The target is a ribbon-helix-helix domain-containing protein from Pseudomonadota: MCRVFAGQDPEGYRQINRSIRIDGHSTSIQLEATFWALLDEIAENQNLTTPKFISKLYDEAIEINGAIPNFASMLRTTCALYLRGHRPGMDEQMVPKREAA

Our starting binder is a nanobody: EVQLVESGGGLVQPGGSLRLSCAASGFTLSNYDMHWVRQAPGKGLEWIGRISEEGTTNYAPSLKSLVTISRDNSKNTLYLQMNSLRAEDTATYYCVRPSYFFIRPGHNHWGQGTTVTVSS

Structure prediction before any mutation:
Amino acid sequence: MCRVFAGQDPEGYRQINRSIRIDGHSTSIQLEATFWALLDEIAENQNLTTPKFISKLYDEAIEINGAIPNFASMLRTTCALYLRGHRPGMDEQMVPKREAA
Amino acid sequence: EVQLVESGGGLVQPGGSLRLSCAASGFTLSNYDMHWVRQAPGKGLEWIGRISEEGTTNYAPSLKSLVTISRDNSKNTLYLQMNSLRAEDTATYYCVRPSYFFIRPGHNHWGQGTTVTVSS
């Protein structure tokens, strides 16, 4: 069998809405399930809840760029960079390697 | 404009103590995780520890009993207390506000550093 199929599990790209408090307002964000899973993973690595991590990204984006034309697109881009091995902040490049203790 | 300015470095004898300060401007210090990092002459960067928004601290295991990170939110200032200083603690010390963005790796905000020399 040499055929490669795009037989991705449809649950991986099912669209999911989450309500996130941003800038004092409840904001509904729709992303595919795989991206929510990645955002959950990134947030956990930063010792943050997913809503808190997303709020931090929003604040920093405003600080740097003044505006966010498409927040969902920015979040998907963050996930893509994460998958390419980029890490935020003082992640694994600056801290001691993982230890049993 | 985000700025971090370290101070309090200098010459200290082995066994001594020193408190470094990091004055933050352009942002509210308590809304961010903050880190201390050092670089000994000719060496790579070494992570010392962090303080979370909630005030929870974590330290490098080898330094855990020797350092304490704290902050004074009314002065928007981060502190690093170092005790029982040794020659290997000679380094430039930096405070760092981490970036949550991935677009440019290393978008952390760094101070200019303050130099600590531990020598007889």

We number residues sequentially along each chain, without an antibody numbering scheme. Every structure and outcome here is computed, and none has been measured.

Let's look at the site. The target's helices offer hydrophobic residues such as Phe53, Leu57, Ile64 and Leu81, alongside positive Lys52 and Lys56 and negative Glu60 and Glu63. A later stretch presents Gly89, Met90 and Met94. The binder makes most of its contacts through CDR3, while CDR2 meets the lysines and the framework rests against Met94.

## Variant 1: Y100V

We begin in CDR3 with Y100V. The binder's Tyr100 lies against the target's Leu48, Phe53, Lys56 and Leu57, and its backbone hydrogen-bonds to Glu60. Predicted affinity is lower, so the start remains the current lead. No reliable pose emerges, but valine is probably too short to cover this patch.

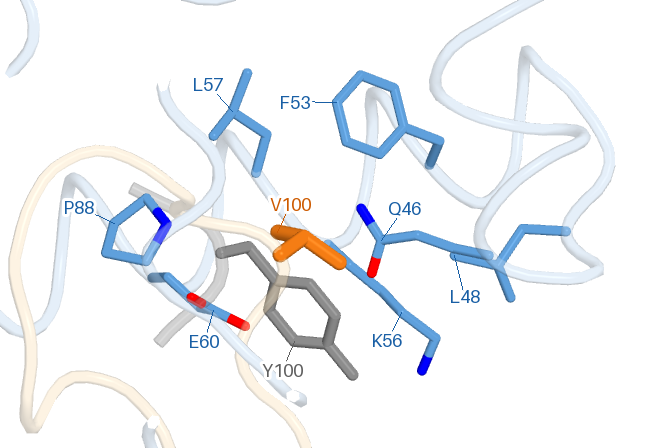
Y100V near target Leu48, Phe53 and Lys56, with the old side chain gray, the new one orange and target residues blue. Each close-up shows one of several predicted models, with close polar atoms joined by dashes; the text goes by what most predictions agree on, which may be fewer bonds.

## Variant 2: E53R and N108I

E53R replaces a CDR2 glutamate that forms salt bridges with target Lys52 and Lys56. N108I replaces a CDR3 asparagine that hydrogen-bonds to the backbone of target Gly89. The pair comes out far behind in the prediction, without a dependable pose. This variant alone cannot apportion the blame.

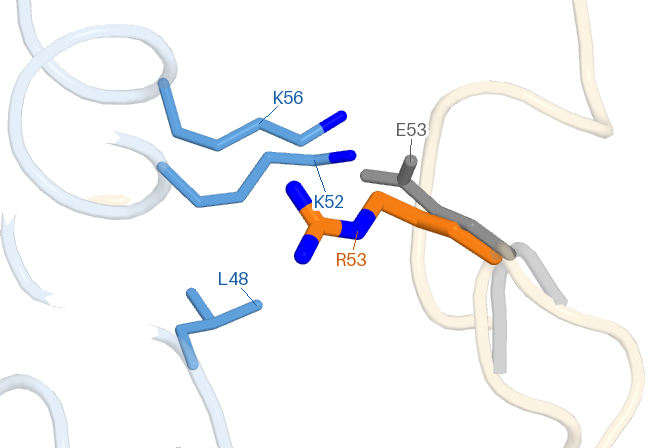
E53R laid onto the earlier pose, beside target Leu48, Lys52 and Lys56.

## Variant 3: E53R

Now take E53R alone, opposite those same lysines. It is predicted to bind far more weakly and cannot be placed with confidence. The likely reason is that reversing the charge turns attraction into repulsion.

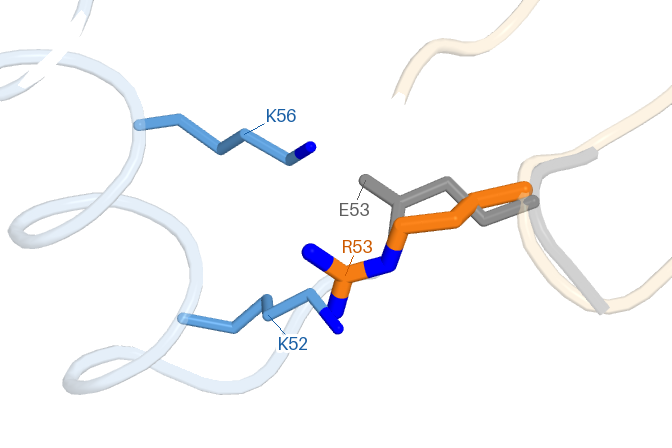
E53R laid onto the earlier pose, facing target Lys52 and Lys56.

## Variant 4: I103F

I103F puts a ring where CDR3's Ile103 touches target Leu81. It outperforms the start in silico and becomes the current lead. Phenylalanine has the same partner, so the contacts don't explain the gain, though its broader face may fit the surface better.

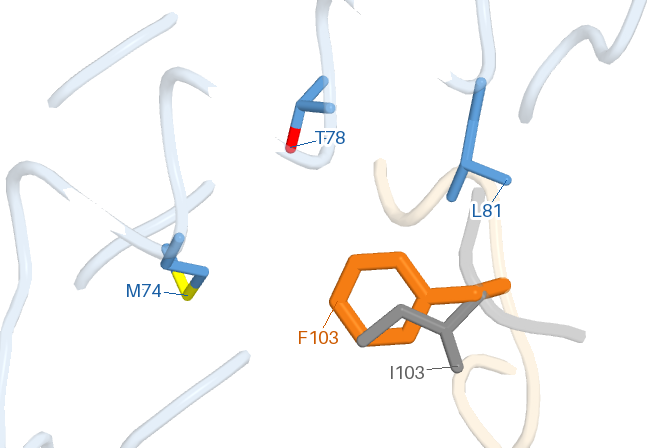
I103F beside target Met74, Thr78 and Leu81.

## Variant 5: F102Y

Next door, F102Y adds a hydroxyl to a ring surrounded by target Ile42, Thr78, Leu81, Tyr82, His86, Arg87 and Pro88. Predicted affinity is essentially unchanged, and Phe102 stays. Tyrosine keeps all these neighbors, and the binder's Asn108 regains a hydrogen bond to target Gly89 that the current lead lacks. The hydroxyl seems merely tolerated.

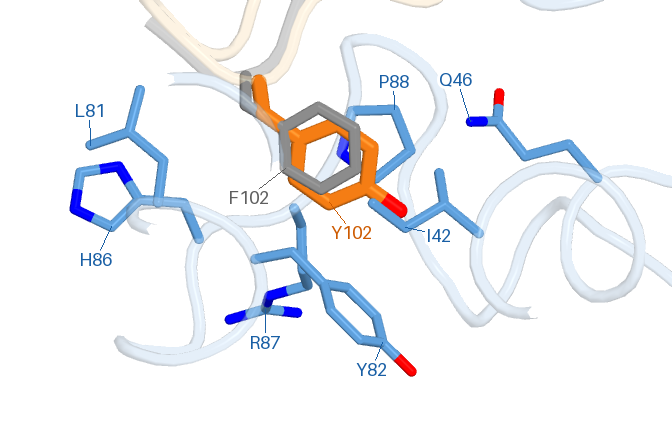
F102Y among target Ile42, Leu81, Tyr82 and Pro88.

## Variant 6: Y100E and N108S

Here Y100E comes with N108S. In the current lead, Tyr100 rests against target Leu48 and Lys56, while Asn108 only grazes target Gly89 and Met90. The combination underperforms badly in silico. We have no trustworthy pose, and either substitution could be responsible.

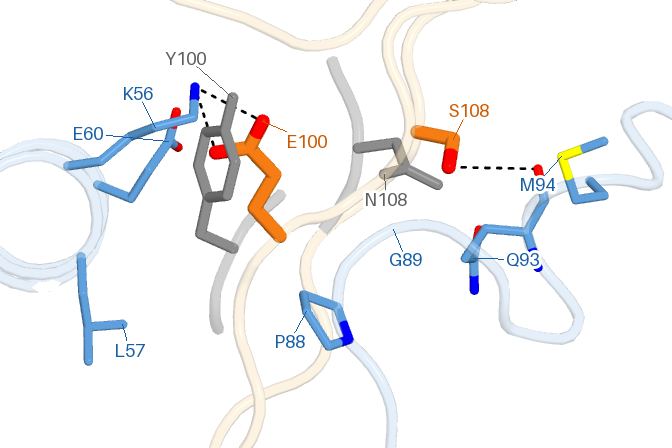
Y100E and N108S with target Lys56, Glu60 and Gly89.

## Variant 7: N108S

What about N108S alone, at that light contact with target Gly89 and Met90? Predicted affinity is far lower, and the pose is uncertain. So faint a contact doesn't explain the loss. Perhaps serine is too short for the backbone hydrogen bond that asparagine makes in related designs.

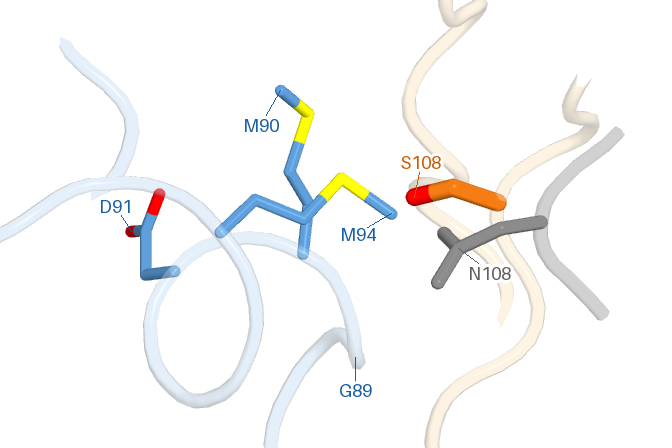
N108S near target Gly89, Met90 and Met94.

## Variant 8: Y100K

Y100K swaps the ring beside target Leu48 and Lys56 for a flexible, positive chain. This variant falls far behind in the prediction, with no convincing pose. Like valine, lysine presumably gives up the ring's packing, and it may also repel Lys56.

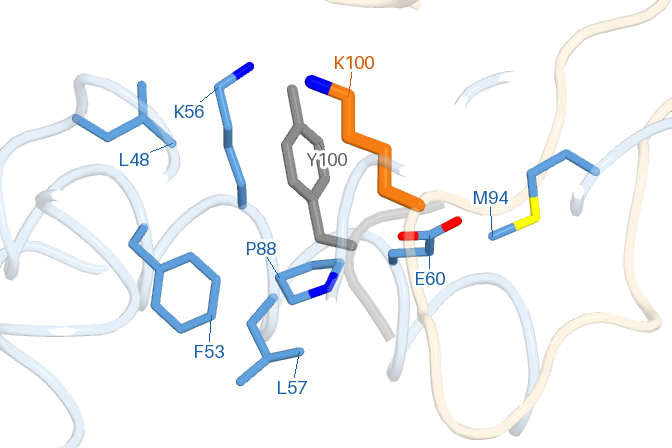
Y100K beside target Leu48, Phe53 and Lys56.

## Variant 9: F103Y and G106E

F103Y adds a hydroxyl to the ring on target Leu81, and G106E puts an acid where CDR3 brushes target Glu60 and Ile64. The pair is predicted to bind more weakly. The pose shifts: Tyr103 additionally reaches target Thr78 and His86, but the binder's Phe102 loses Leu81, and Glu106 finds no lasting partner. Repulsion from Glu60 is plausible, although neither substitution is isolated.

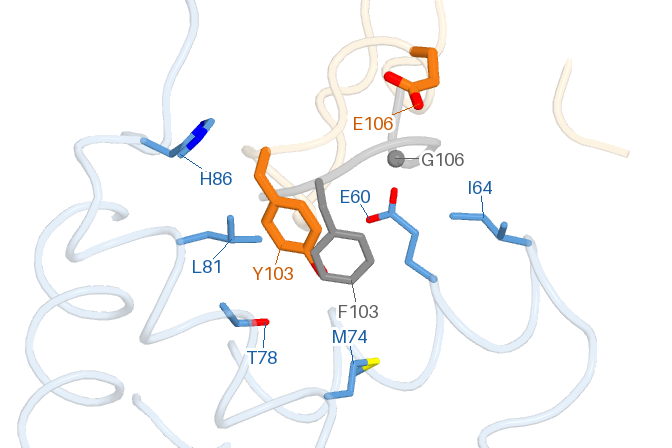
F103Y and G106E with target Glu60, Ile64, Leu81 and His86.

## Variant 10: S99F

S99F enlarges a CDR3 serine that hydrogen-bonds to target Glu60 and pairs backbone to backbone with target Gly89. Predicted affinity drops sharply, and no reliable pose is found. Phenylalanine has no hydroxyl to offer the glutamate and probably crowds this spot.

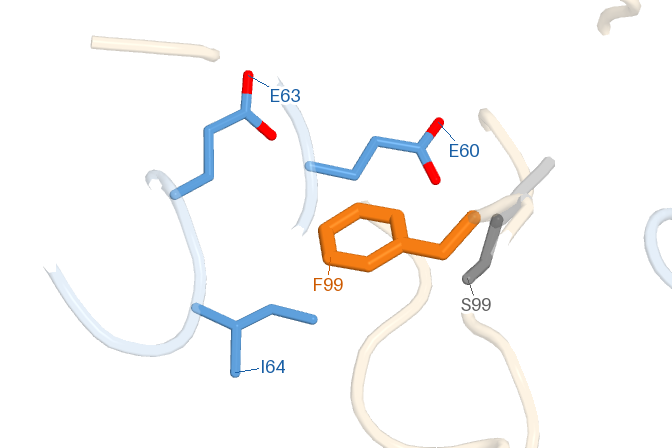
S99F near target Glu60, Glu63 and Ile64.

## Variant 11: R97M

R97M removes the charge from CDR3's Arg97, the salt-bridge partner of target Glu63. It underperforms the current lead in silico. Methionine makes no persistent contact, and new contacts elsewhere, including binder Arg50 against target Asn47, apparently cannot repay the lost bridge.

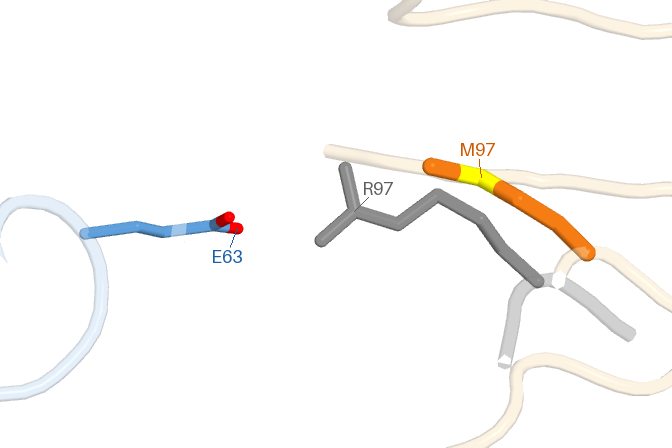
R97M opposite target Glu63.

## Variant 12: V96I and G106N

V96I enlarges a CDR3 residue that skims target Met90, while G106N adds a neutral amide where glycine brushes target Glu60 and Ile64. Together they come out ahead in the prediction, and both are carried forward. Ile96 settles against Met90, Asn106 hydrogen-bonds to the backbone of target Gly89, and the binder's His107 meets Ile64. The gain could come from packing, the new bond or both.

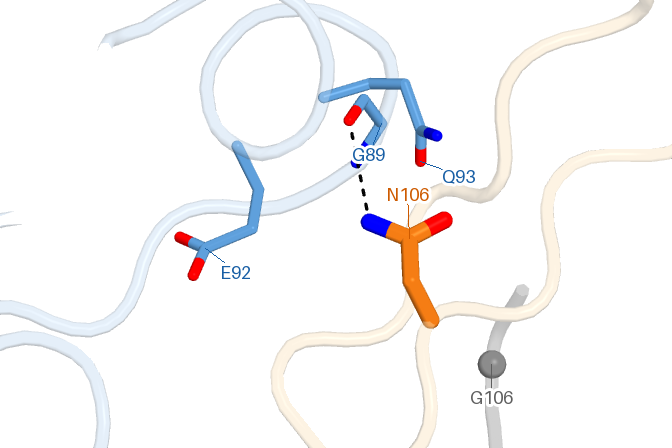
G106N near target Gly89, Glu92 and Gln93, with the old binder laid onto the new pose.

## Variant 13: H109R

At the end of CDR3, H109R replaces a histidine that hardly reaches target Glu63. This variant is predicted to bind more tightly and becomes the current lead. Arg109 forms a salt bridge with Glu63, probably helped by its length and dependable charge. The binder's Val2 and Asn108 also pick up target Glu63 and Gln93, respectively.

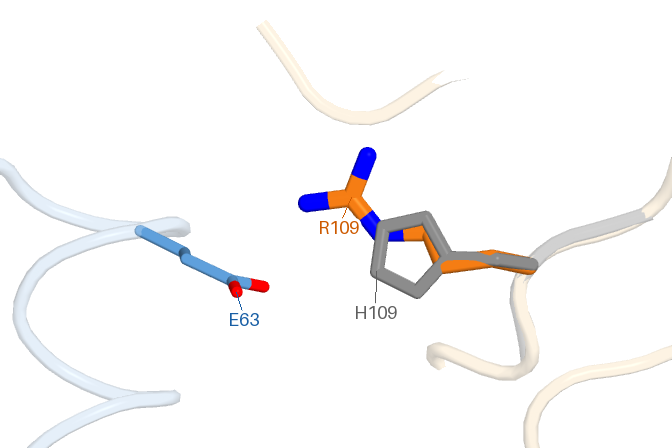
H109R beside target Glu63.

## Variant 14: H35L

Over in CDR1, H35L changes a histidine lying against target Met90. Predicted affinity is much lower. Leucine touches target Pro96 instead, and the binder shifts. Its Trp47 loses target Met94, its Ile96 loses Met90, and its Ser99 loses the backbone bond to Gly89. We can infer that histidine helps keep this stretch of the target aligned.

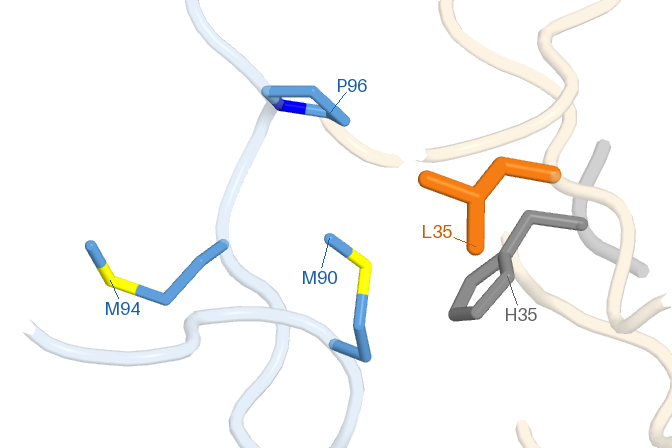
H35L with target Met90, Met94 and Pro96.

## Variant 15: P98A and Y100F

P98A replaces a CDR3 proline touching target Met90, and Y100F removes the hydroxyl from the ring against target Leu48, Phe53 and Lys56. The prediction puts the pair far behind, with no settled pose. A looser loop, the missing hydroxyl or both could be the cause.

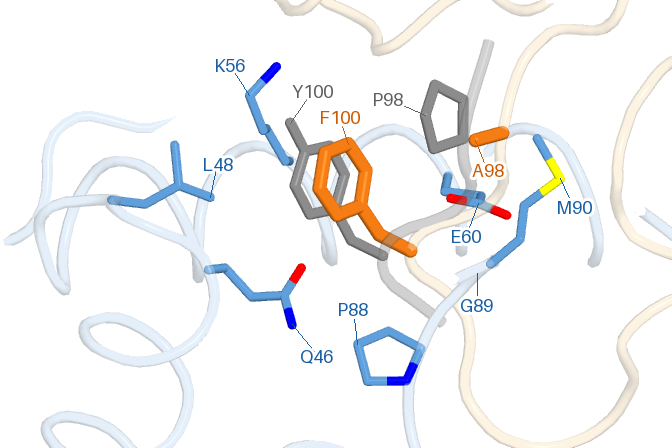
P98A and Y100F near target Leu48, Lys56 and Met90.

## Variant 16: H107G

H107G strips away a CDR3 side chain resting on target Ile64. The variant is predicted to bind more weakly. Glycine holds no stable contact, the binder's Tyr100 loses target Phe53, and its Asn108 and Trp110 lose target Gln93. Histidine may both cover Ile64 and steady the loop.

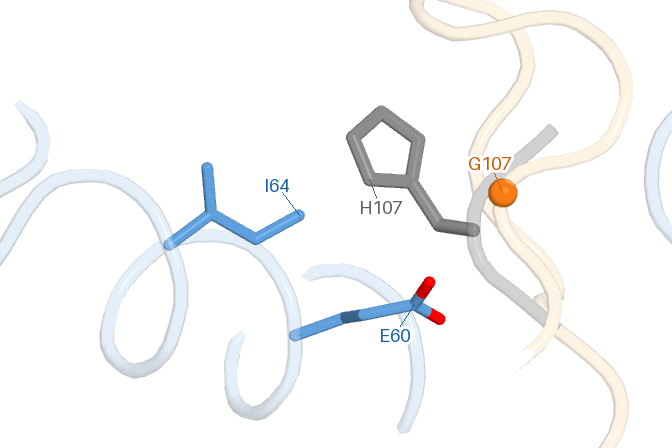
H107G near target Glu60 and Ile64.

## Variant 17: S99I

S99I puts a branched hydrocarbon in place of the serine bonded to target Glu60 and Gly89. It underperforms by a wide margin in silico. The backbone bond to Gly89 survives, but isoleucine only leans on Glu60. The binder's Phe102 also loses target Ile42, and its Asn108 no longer bonds to Gly89. As with phenylalanine, trading a small hydrogen-bond donor for bulk seems costly.

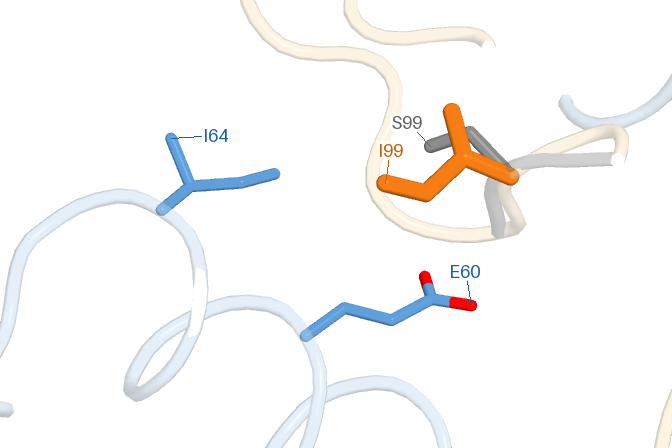
S99I beside target Glu60 and Ile64.

## What this target wants

The best design overall carries V96I, I103F, G106N and H109R: EVQLVESGGGLVQPGGSLRLSCAASGFTLSNYDMHWVRQAPGKGLEWIGRISEEGTTNYAPSLKSLVTISRDNSKNTLYLQMNSLRAEDTATYYCIRPSYFFFRPNHNRWGQGTTVTVSS

Its predicted affinity is far higher than the start's, and its interface is modelled with confidence.

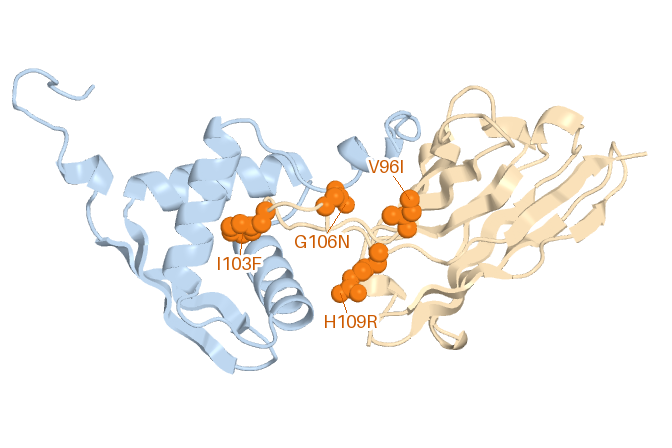
The final complex, with the target pale blue, the binder pale orange and side chains that differ from the start as orange spheres.

So what do the predictions favor? First, an aromatic CDR3 over the target's hydrophobic surface: tyrosine at binder position 100, phenylalanine or tyrosine at 102, and phenylalanine at 103. The binder's Phe101 sits there too, though it is never varied.

Second, they favor matched charges, with binder Glu53 facing target Lys52 and Lys56, and binder Arg97 and Arg109 facing target Glu63.

Third, they favor precisely fitting polar residues: binder Ser99 for target Glu60, Asn108 for the target's Gly89 backbone, and His35 and His107 against target Met90 and Ile64. The binder's Ile96 and Asn106 are favored as a pair.

The predictions argue against reversing or removing those charges, adding hydrophobic bulk at 99, giving up the ring at 100, shortening 108, or trading those histidines for leucine at 35 or glycine at 107.